Designing a minibinder against ribosomal protein uS8

A methionine, flanked by isoleucines on a short helical stretch, marked the binding site on uS8, a protein of the small ribosomal subunit. The structures and binding effects described here were all inferred by computation, and none was observed in an experiment.

Target sequence: MNTDPIADMLTRIRNAVRRQMKEVVLPHSRLKAEIGKLLVNRGYINKCEVSTNDAGRKIIQLSLRYDGIAPAIEGIQRMSKPGQRIYEGSNKLNKLMIIHTGDTVVSTTNGLMTGKQAIKAGLGGEVLFRIW

Starting binder: MLSYERAVDVIYEIAFLFYEFMKKGIIPNARELRRKKREVLRELLKYVRPSDRREVREAYREVVRRAMRLL

Folding the sequences together gives this model.
């Protein structure tokens, strides 16, 4: 049973990038489709398409982006894992954030956006993951 | 070395994480926030050109303040 579908999606993307795959296929959900659209808008993937497979089930197909052999996605971190471990490793996290400028993906009442967009809009929300 | 504009992008990411940590109680109070805020600024400034450090410090404080108002 998959109780964290966002973590599952991110793991599948991370594994596909590591394997230099062109695409990732996922079961559809509205949230996953919204994540895919944000990733396209922020330049991490080339395309997010919704379609129906041979069995009649909706799917999402993500077209991964590479610059030569270098993936556009360097890393992904699910932020709803126990926050205590993130806090305890703050020196490592601080260095990673400073060296690897990326996007914090936030769920707000106005939908998914980056942390920068949320601050500028005056909207709080829940961090889903960081990507860089 | 980070350009000023890249440093500001980093500042926004840091500020939103401070908001998240305060919201979830990972940073439990204002004293701990002030301590962590100083530590992270000190680390950030190591990657900033000396000529930009004053402006980056000012931007950091302002953007973090804005993020804390979201609480």
């Amino acid at each position: 049973m998959n109780t964290d579908p966002i973590a599952d999606m991110l793991t599948r993307i991370r594994n596909a990038v590591r394997r230099q795959m062109k695409e990732v296929v996922l079961p559809h959900s509205r949230l996953k489709a919204e994540i895919g659209k944000l990733l396209v808008n922020r330049g991490y993937i080339n395309k997010c398409e919704v379609s129906t497979n041979d069995a009649g089930r909706k799917i999402i197909q993500l077209s991964l982006r590479y610059d030569g052999i270098a993936p556009a996605i360097e890393g992904i971190q699910r932020m709803s894992k126990p926050g205590q471990r993130i806090y305890e490793g703050s020196n490592k996290l601080n260095k990673l954030m400073i060296i690897h400028t990326g996007d914090t993906v936030v769920s707000t009442t106005n939908g998914l956006m980056t942390g920068k967009q949320a601050i500028k809009a005056g909207l709080g929300g829940e961090v889903l993951f960081r990507i860089w | 070395m980070l350009s000023y504009e890249r440093a500001v992008d980093v500042i926004y990411e840091i500020a939103f994480l401070f908001y998240e940590f305060m919201k979830k109680g990972i940073i439990p109070n204002a004293r701990e926030l002030r301590r962590k805020k100083r530590e992270v600024l000190r680390e950030l400034l190591k990657y900033v050109r000396p000529s930009d450090r004053r402006e980056v410090r000012e931007a950091y404080r302002e953007v973090v303040r804005r993020a804390m108002r979201l609480l």

The binder had three helices and 71 residues, so every residue numbered above 71 here belongs to the target. Its first helix lay against that methionine, M97, and ran past T104, I119 and V127. Its second helix met Y87 and I98, and its third reached I119. Each round was built on, and compared with, the best design so far, called the working design.

Round 1. V8E/E20V ranked better and became the working design. Binder V20 kept the contact with target V127, probably suiting that nonpolar neighbor better than a charged glutamate had. E8 only grazed K116. Neither mutation was tested alone.

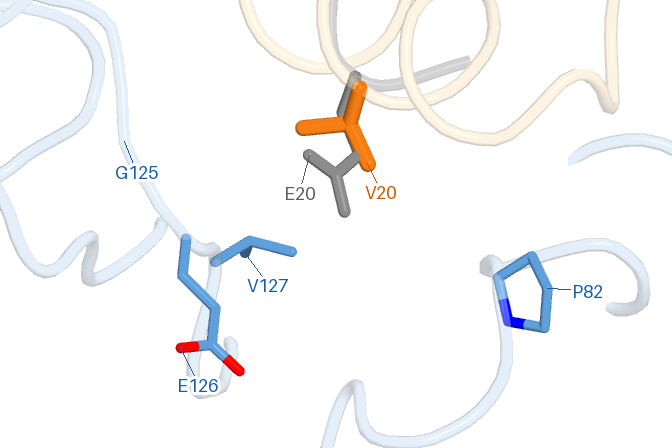
E20V near target P82, E126 and V127, with the old side chain gray, the new one orange and target residues blue. Each close-up shows one of several predicted models, with close polar atoms joined by dashes; some don't hold up in repeat predictions, and the text doesn't count them.

Round 2. V10A/E13N/R69K left computed binding about level and was not kept. Binder N13 escaped the like-charge approach of E13 to target D103 and added a hydrogen bond to the T101 backbone, but gave up a salt bridge with R130. A10 loosened the contact with I98, and position 69 stayed clear of the target. Gains and losses may have cancelled.

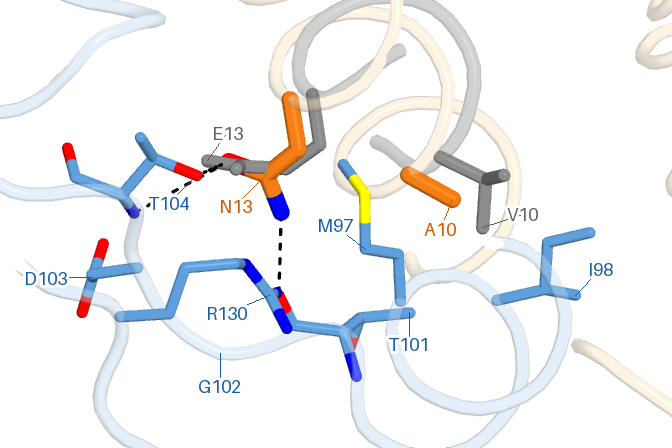
E13N and V10A beside target M97, I98, T101, D103, T104 and R130.

Round 3. L2K/V63I/L70G ranked far worse and was dropped. No reliable complex was predicted, so there were no new contacts to compare. Binder L70 had rested on target I119, G122 and L123, while the other two positions had been marginal. Glycine, which lacks a side chain and destabilizes helices, was therefore the likeliest cause.

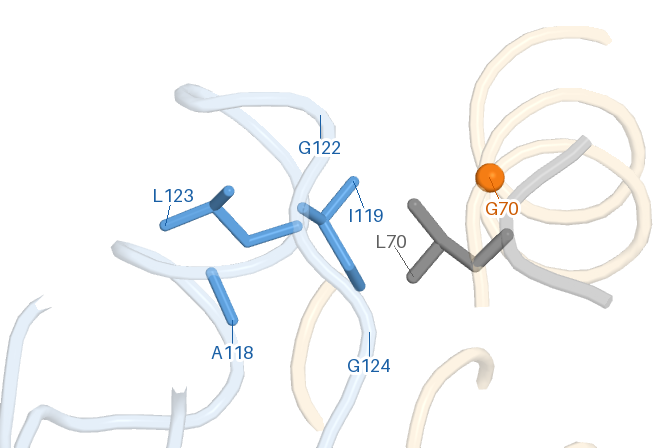
L70G near target I119, G122, L123 and G124.

Round 4. For V10A/V20W/K24N the predicted effect was positive, and all three were carried forward. Where binder V20 had touched only V127, tryptophan also covered M79, K81 and P82 and hydrogen-bonded to E126. Its broad ring, with an NH to donate, plausibly explained the gain. N24 preserved the contact with P82, and A10 merely brushed T101.

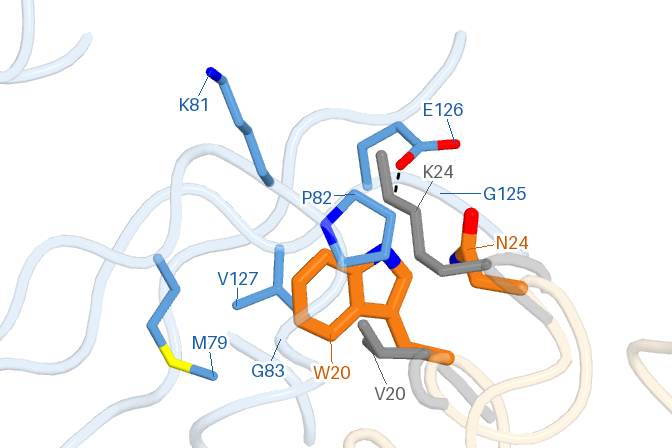
V20W and K24N among target M79, K81, P82, E126 and V127.

Round 5. I27V/V40H/L70N was inferior by the score and was set aside. The shorter binder V27 no longer reached target Y87, and polar N70 lost the whole patch from I119 to G124. H40 still lay against M97, as valine had. Lost nonpolar contact at two separate places seemed the best explanation.

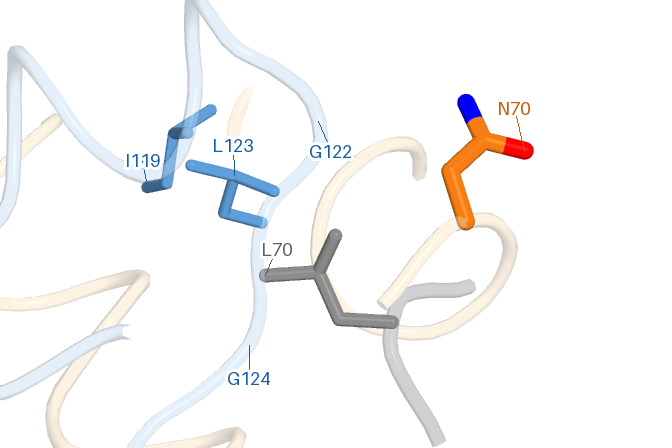
L70N beside target I119, G122, L123 and G124.

Round 6. Computed binding went up with L17F/V40A/L70M, which became the working design. Binder L17 had touched M97 and V127, whereas phenylalanine spread across M79, L93, M97, T104 and R130, apparently filling this largely nonpolar hollow more fully. M70 retained most of leucine's contacts, and A40 withdrew from M97.

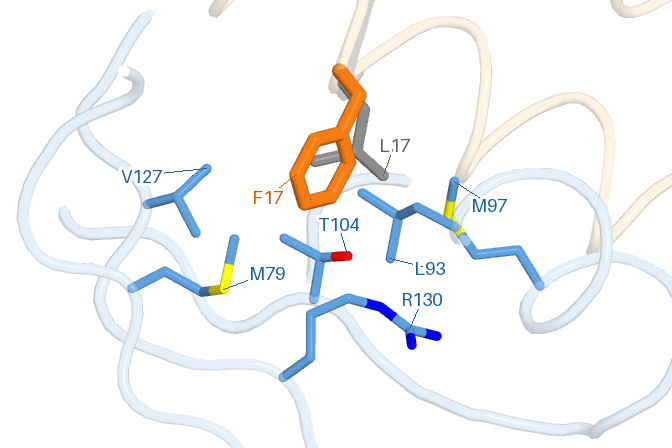
L17F among target M79, L93, M97, T104, V127 and R130.

Round 7. R6E/F17L/R66L was expected to be a weaker binder and was discarded. Returning to leucine at binder position 17 left only the contacts with L93 and M97. E6 also lost arginine's hydrogen bonds to T101 and the I99 backbone, so either mutation could have contributed. Position 66 remained peripheral.

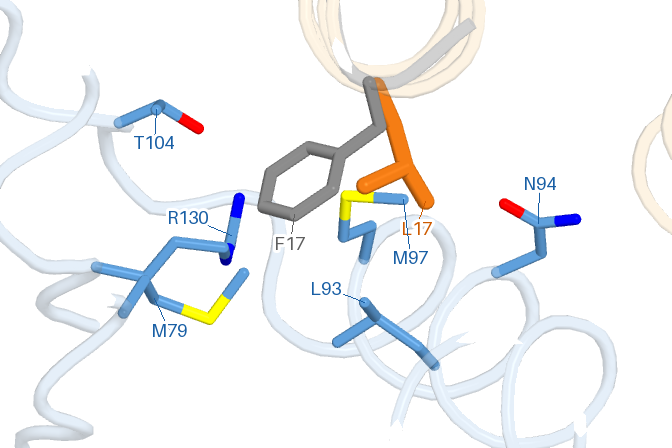
F17L with target M79, L93, M97, T104 and R130.

Round 8. S3T ranked about the same, and the working design was unchanged. Neither side chain, in the loop at the binder's N-terminus, made lasting contact with the target.

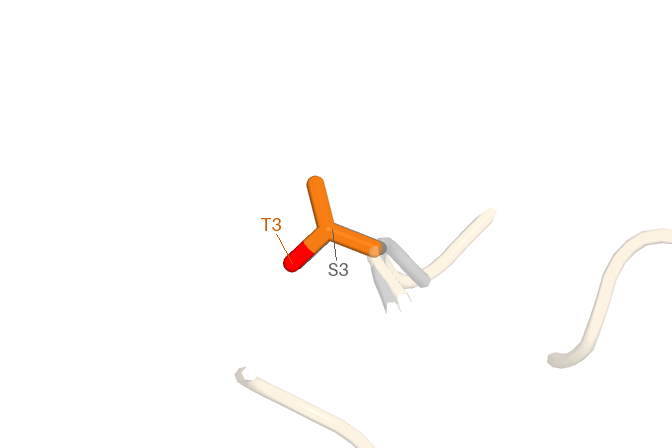
S3T, with no target residue near enough to be drawn.

Round 9. The predicted effect of F17L/I26L/R66H was strongly negative, and the mutations were not kept. Binder L17 again lost M79, T104 and R130, and nearby W20 lost its hydrogen bond to E126. L26 kept isoleucine's partners, and H66 even gained a bond to the I119 backbone. The repeated setback implicated F17L, although the contacts did not clearly explain why this one was larger.

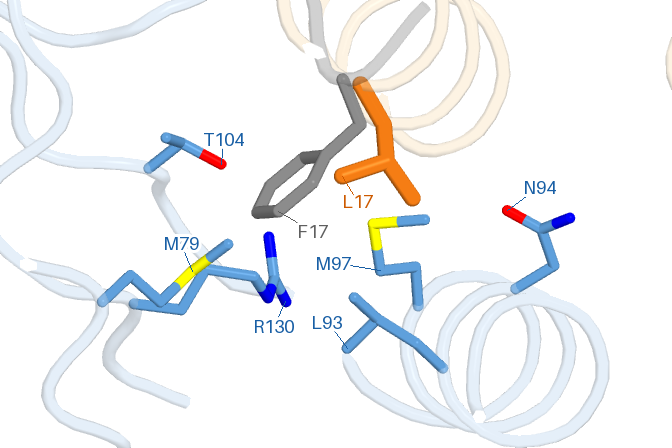
F17L beside target M79, L93, N94, M97, T104 and R130.

Round 10. E13N alone was superior by the score and joined the working design. Binder E13 had formed a salt bridge with R130 but sat close to acidic D103. Asparagine gave up both, kept the hydrogen bonds to T104 and added others to the backbone of T101 and G102. A neutral amide, able to donate as well as accept, appeared to suit this exposed backbone. The same mutation had brought no net gain in round 2, with different companions and before W20 and F17 were present, so its benefit may have depended on context.

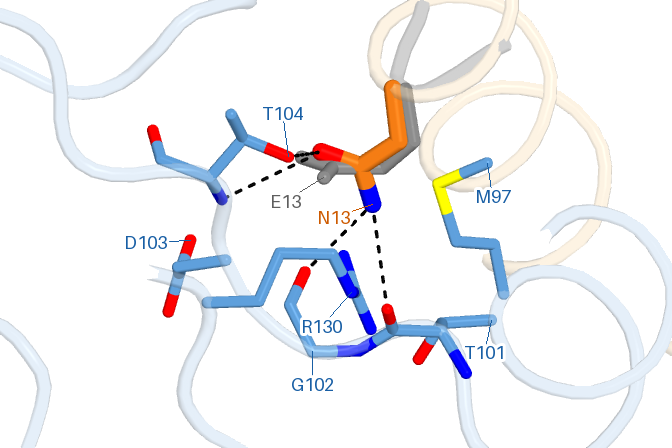
E13N near target T101, G102, D103, T104 and R130.

Round 11. F16K/I26Y/K36M ranked much worse and was dropped. The complex could not be modelled with confidence. Binder F16 had nestled among target V106, A118, I119 and V127, where burying a lysine would probably be costly. The other mutations added bulk beside Y87 and removed the group that hydrogen-bonded to S90, so the cause remained uncertain.

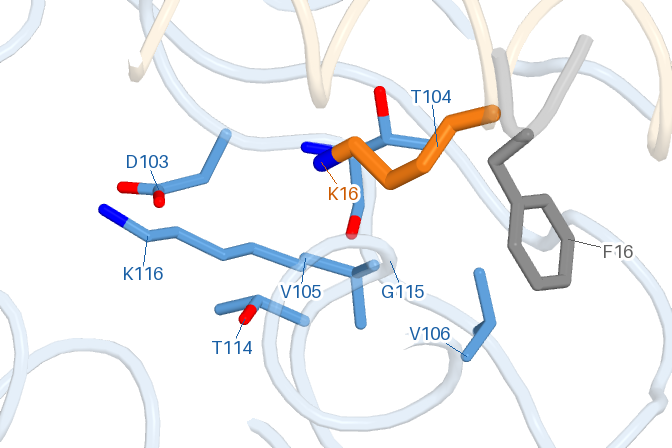
F16K laid onto the earlier design's pose, near target T104, V106, G115 and K116.

Round 12. With Y47L, computed binding went down, so tyrosine stayed. Its ring had reached from the binder's second helix onto target I98 and I99, which leucine scarcely touched. N13 also lost backbone hydrogen bonds to G102 and T104. Nonpolar character without the reach was apparently not enough.

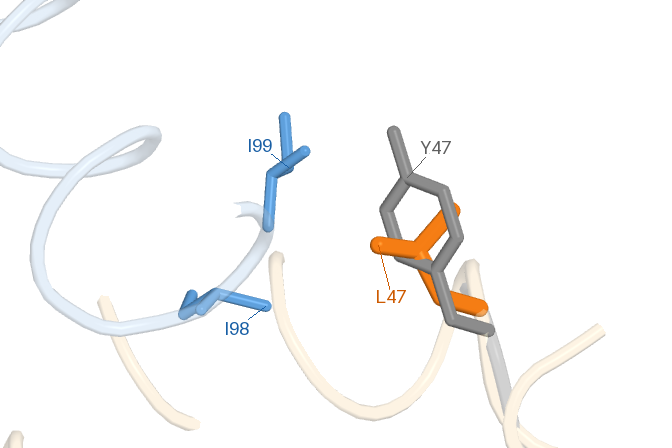
Y47L beside target I98 and I99.

Round 13. F17N/F21S/Y47D was far inferior by the score and was discarded. Three binder aromatics became small polar residues, and the binder shifted on the target. N17 kept M97 and bonded to the L96 backbone but lost the rest of its hollow. S21 left P82, I86 and Y87, and D47 left I98 and I99. One new bond from N17 seemed poor compensation for so much lost packing.

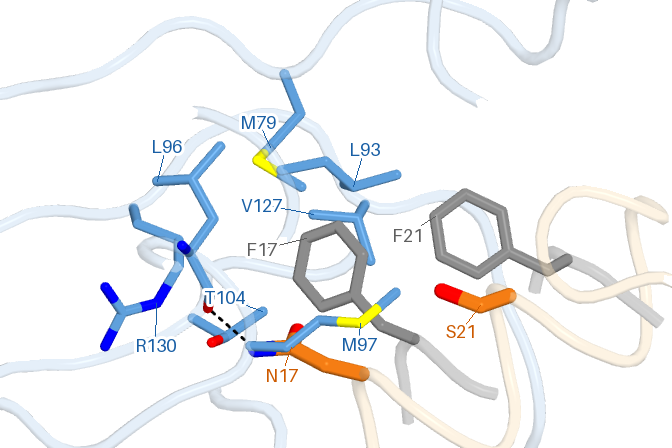
F17N and F21S near target M79, L93, L96, M97 and V127.

Round 14. Y12P/A15R/L44I ranked far worse and was set aside. No dependable pose emerged. Binder Y12 had lain across K116, I119 and K120, and proline would both remove that ring and probably distort the main binding helix. A bulky arginine near I119, or the altered branching at position 44 beside I98, could also have interfered.

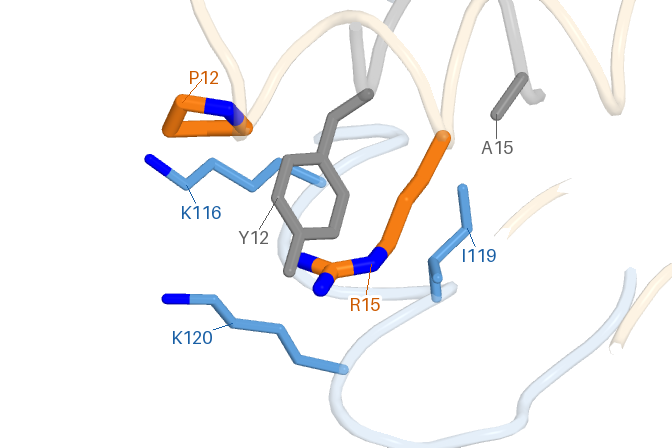
Y12P and A15R laid onto the earlier design's pose, beside target K116, I119 and K120.

Round 15. L44F was expected to be a much weaker binder, and leucine was retained. Both side chains touched target I98, so the ring gained no new partner. Meanwhile binder N13 lost its contact with M97 and its bonds to the T101 and T104 backbone, gaining one to H100. The extra bulk may have nudged the first helix out of place.

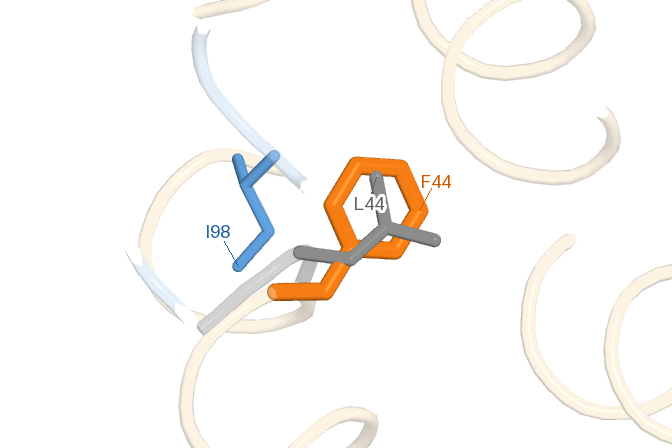
L44F against target I98.

Round 16. Computed binding fell sharply with K23N/I26T/I27M, which was not kept. Binder K23 had formed a salt bridge with E126 and a hydrogen bond to the G125 backbone, and the shorter, neutral asparagine made neither. T26 lost G83 and Y87 and hardly met P82, while M27 still touched Y87. Together these losses probably loosened this end of the interface.

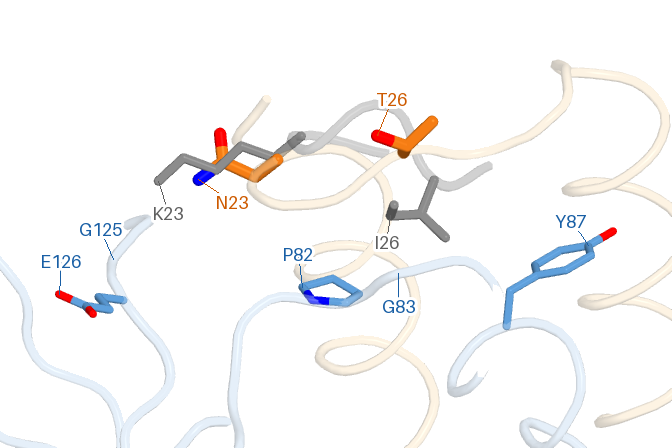
I26T and K23N near target P82, G83, Y87, G125 and E126.

The best design was the one from round 10, which differed from the start by V8E/V10A/E13N/L17F/E20W/K24N/V40A/L70M. It ranked far better than the starting binder, and its interface was predicted with confidence.

Final binder: MLSYERAEDAIYNIAFFFYWFMKNGIIPNARELRRKKREALRELLKYVRPSDRREVREAYREVVRRAMRML

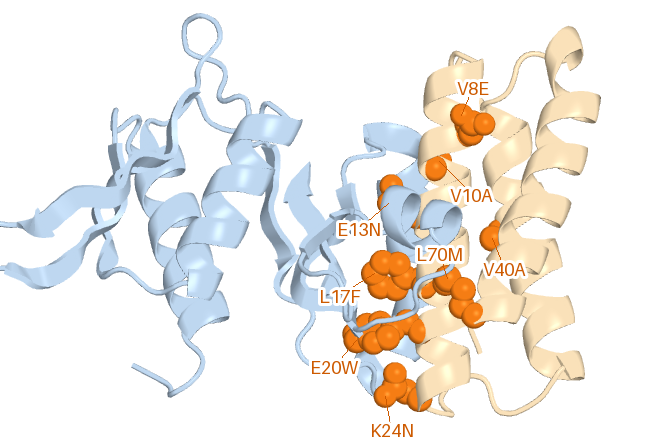
The final complex, with the target pale blue, the binder pale orange and side chains that differ from the start shown as orange spheres.

The predictions favored a first helix that presented large aromatics to the target: F16 toward V106 and I119, F17 toward L93 and M97, and W20 toward M79, P82 and V127, with Y12 and F21 on either side. Among polar residues, they favored a neutral amide at binder position 13 for the T101 to T104 backbone and, less certainly, a lysine at 23 for E126. Around this core, the preferred design had isoleucines at 26 and 27 against Y87, leucine at 44 and tyrosine at 47 against I98, and a sizeable nonpolar residue at 70 against I119 and L123.

Single mutations argued against an acid beside target D103, a ring at binder position 44 and a shortening to leucine at 47. Combined mutations suggested also avoiding small or polar replacements at the nonpolar contacts, a charge at position 16, and proline or glycine at helical contact positions.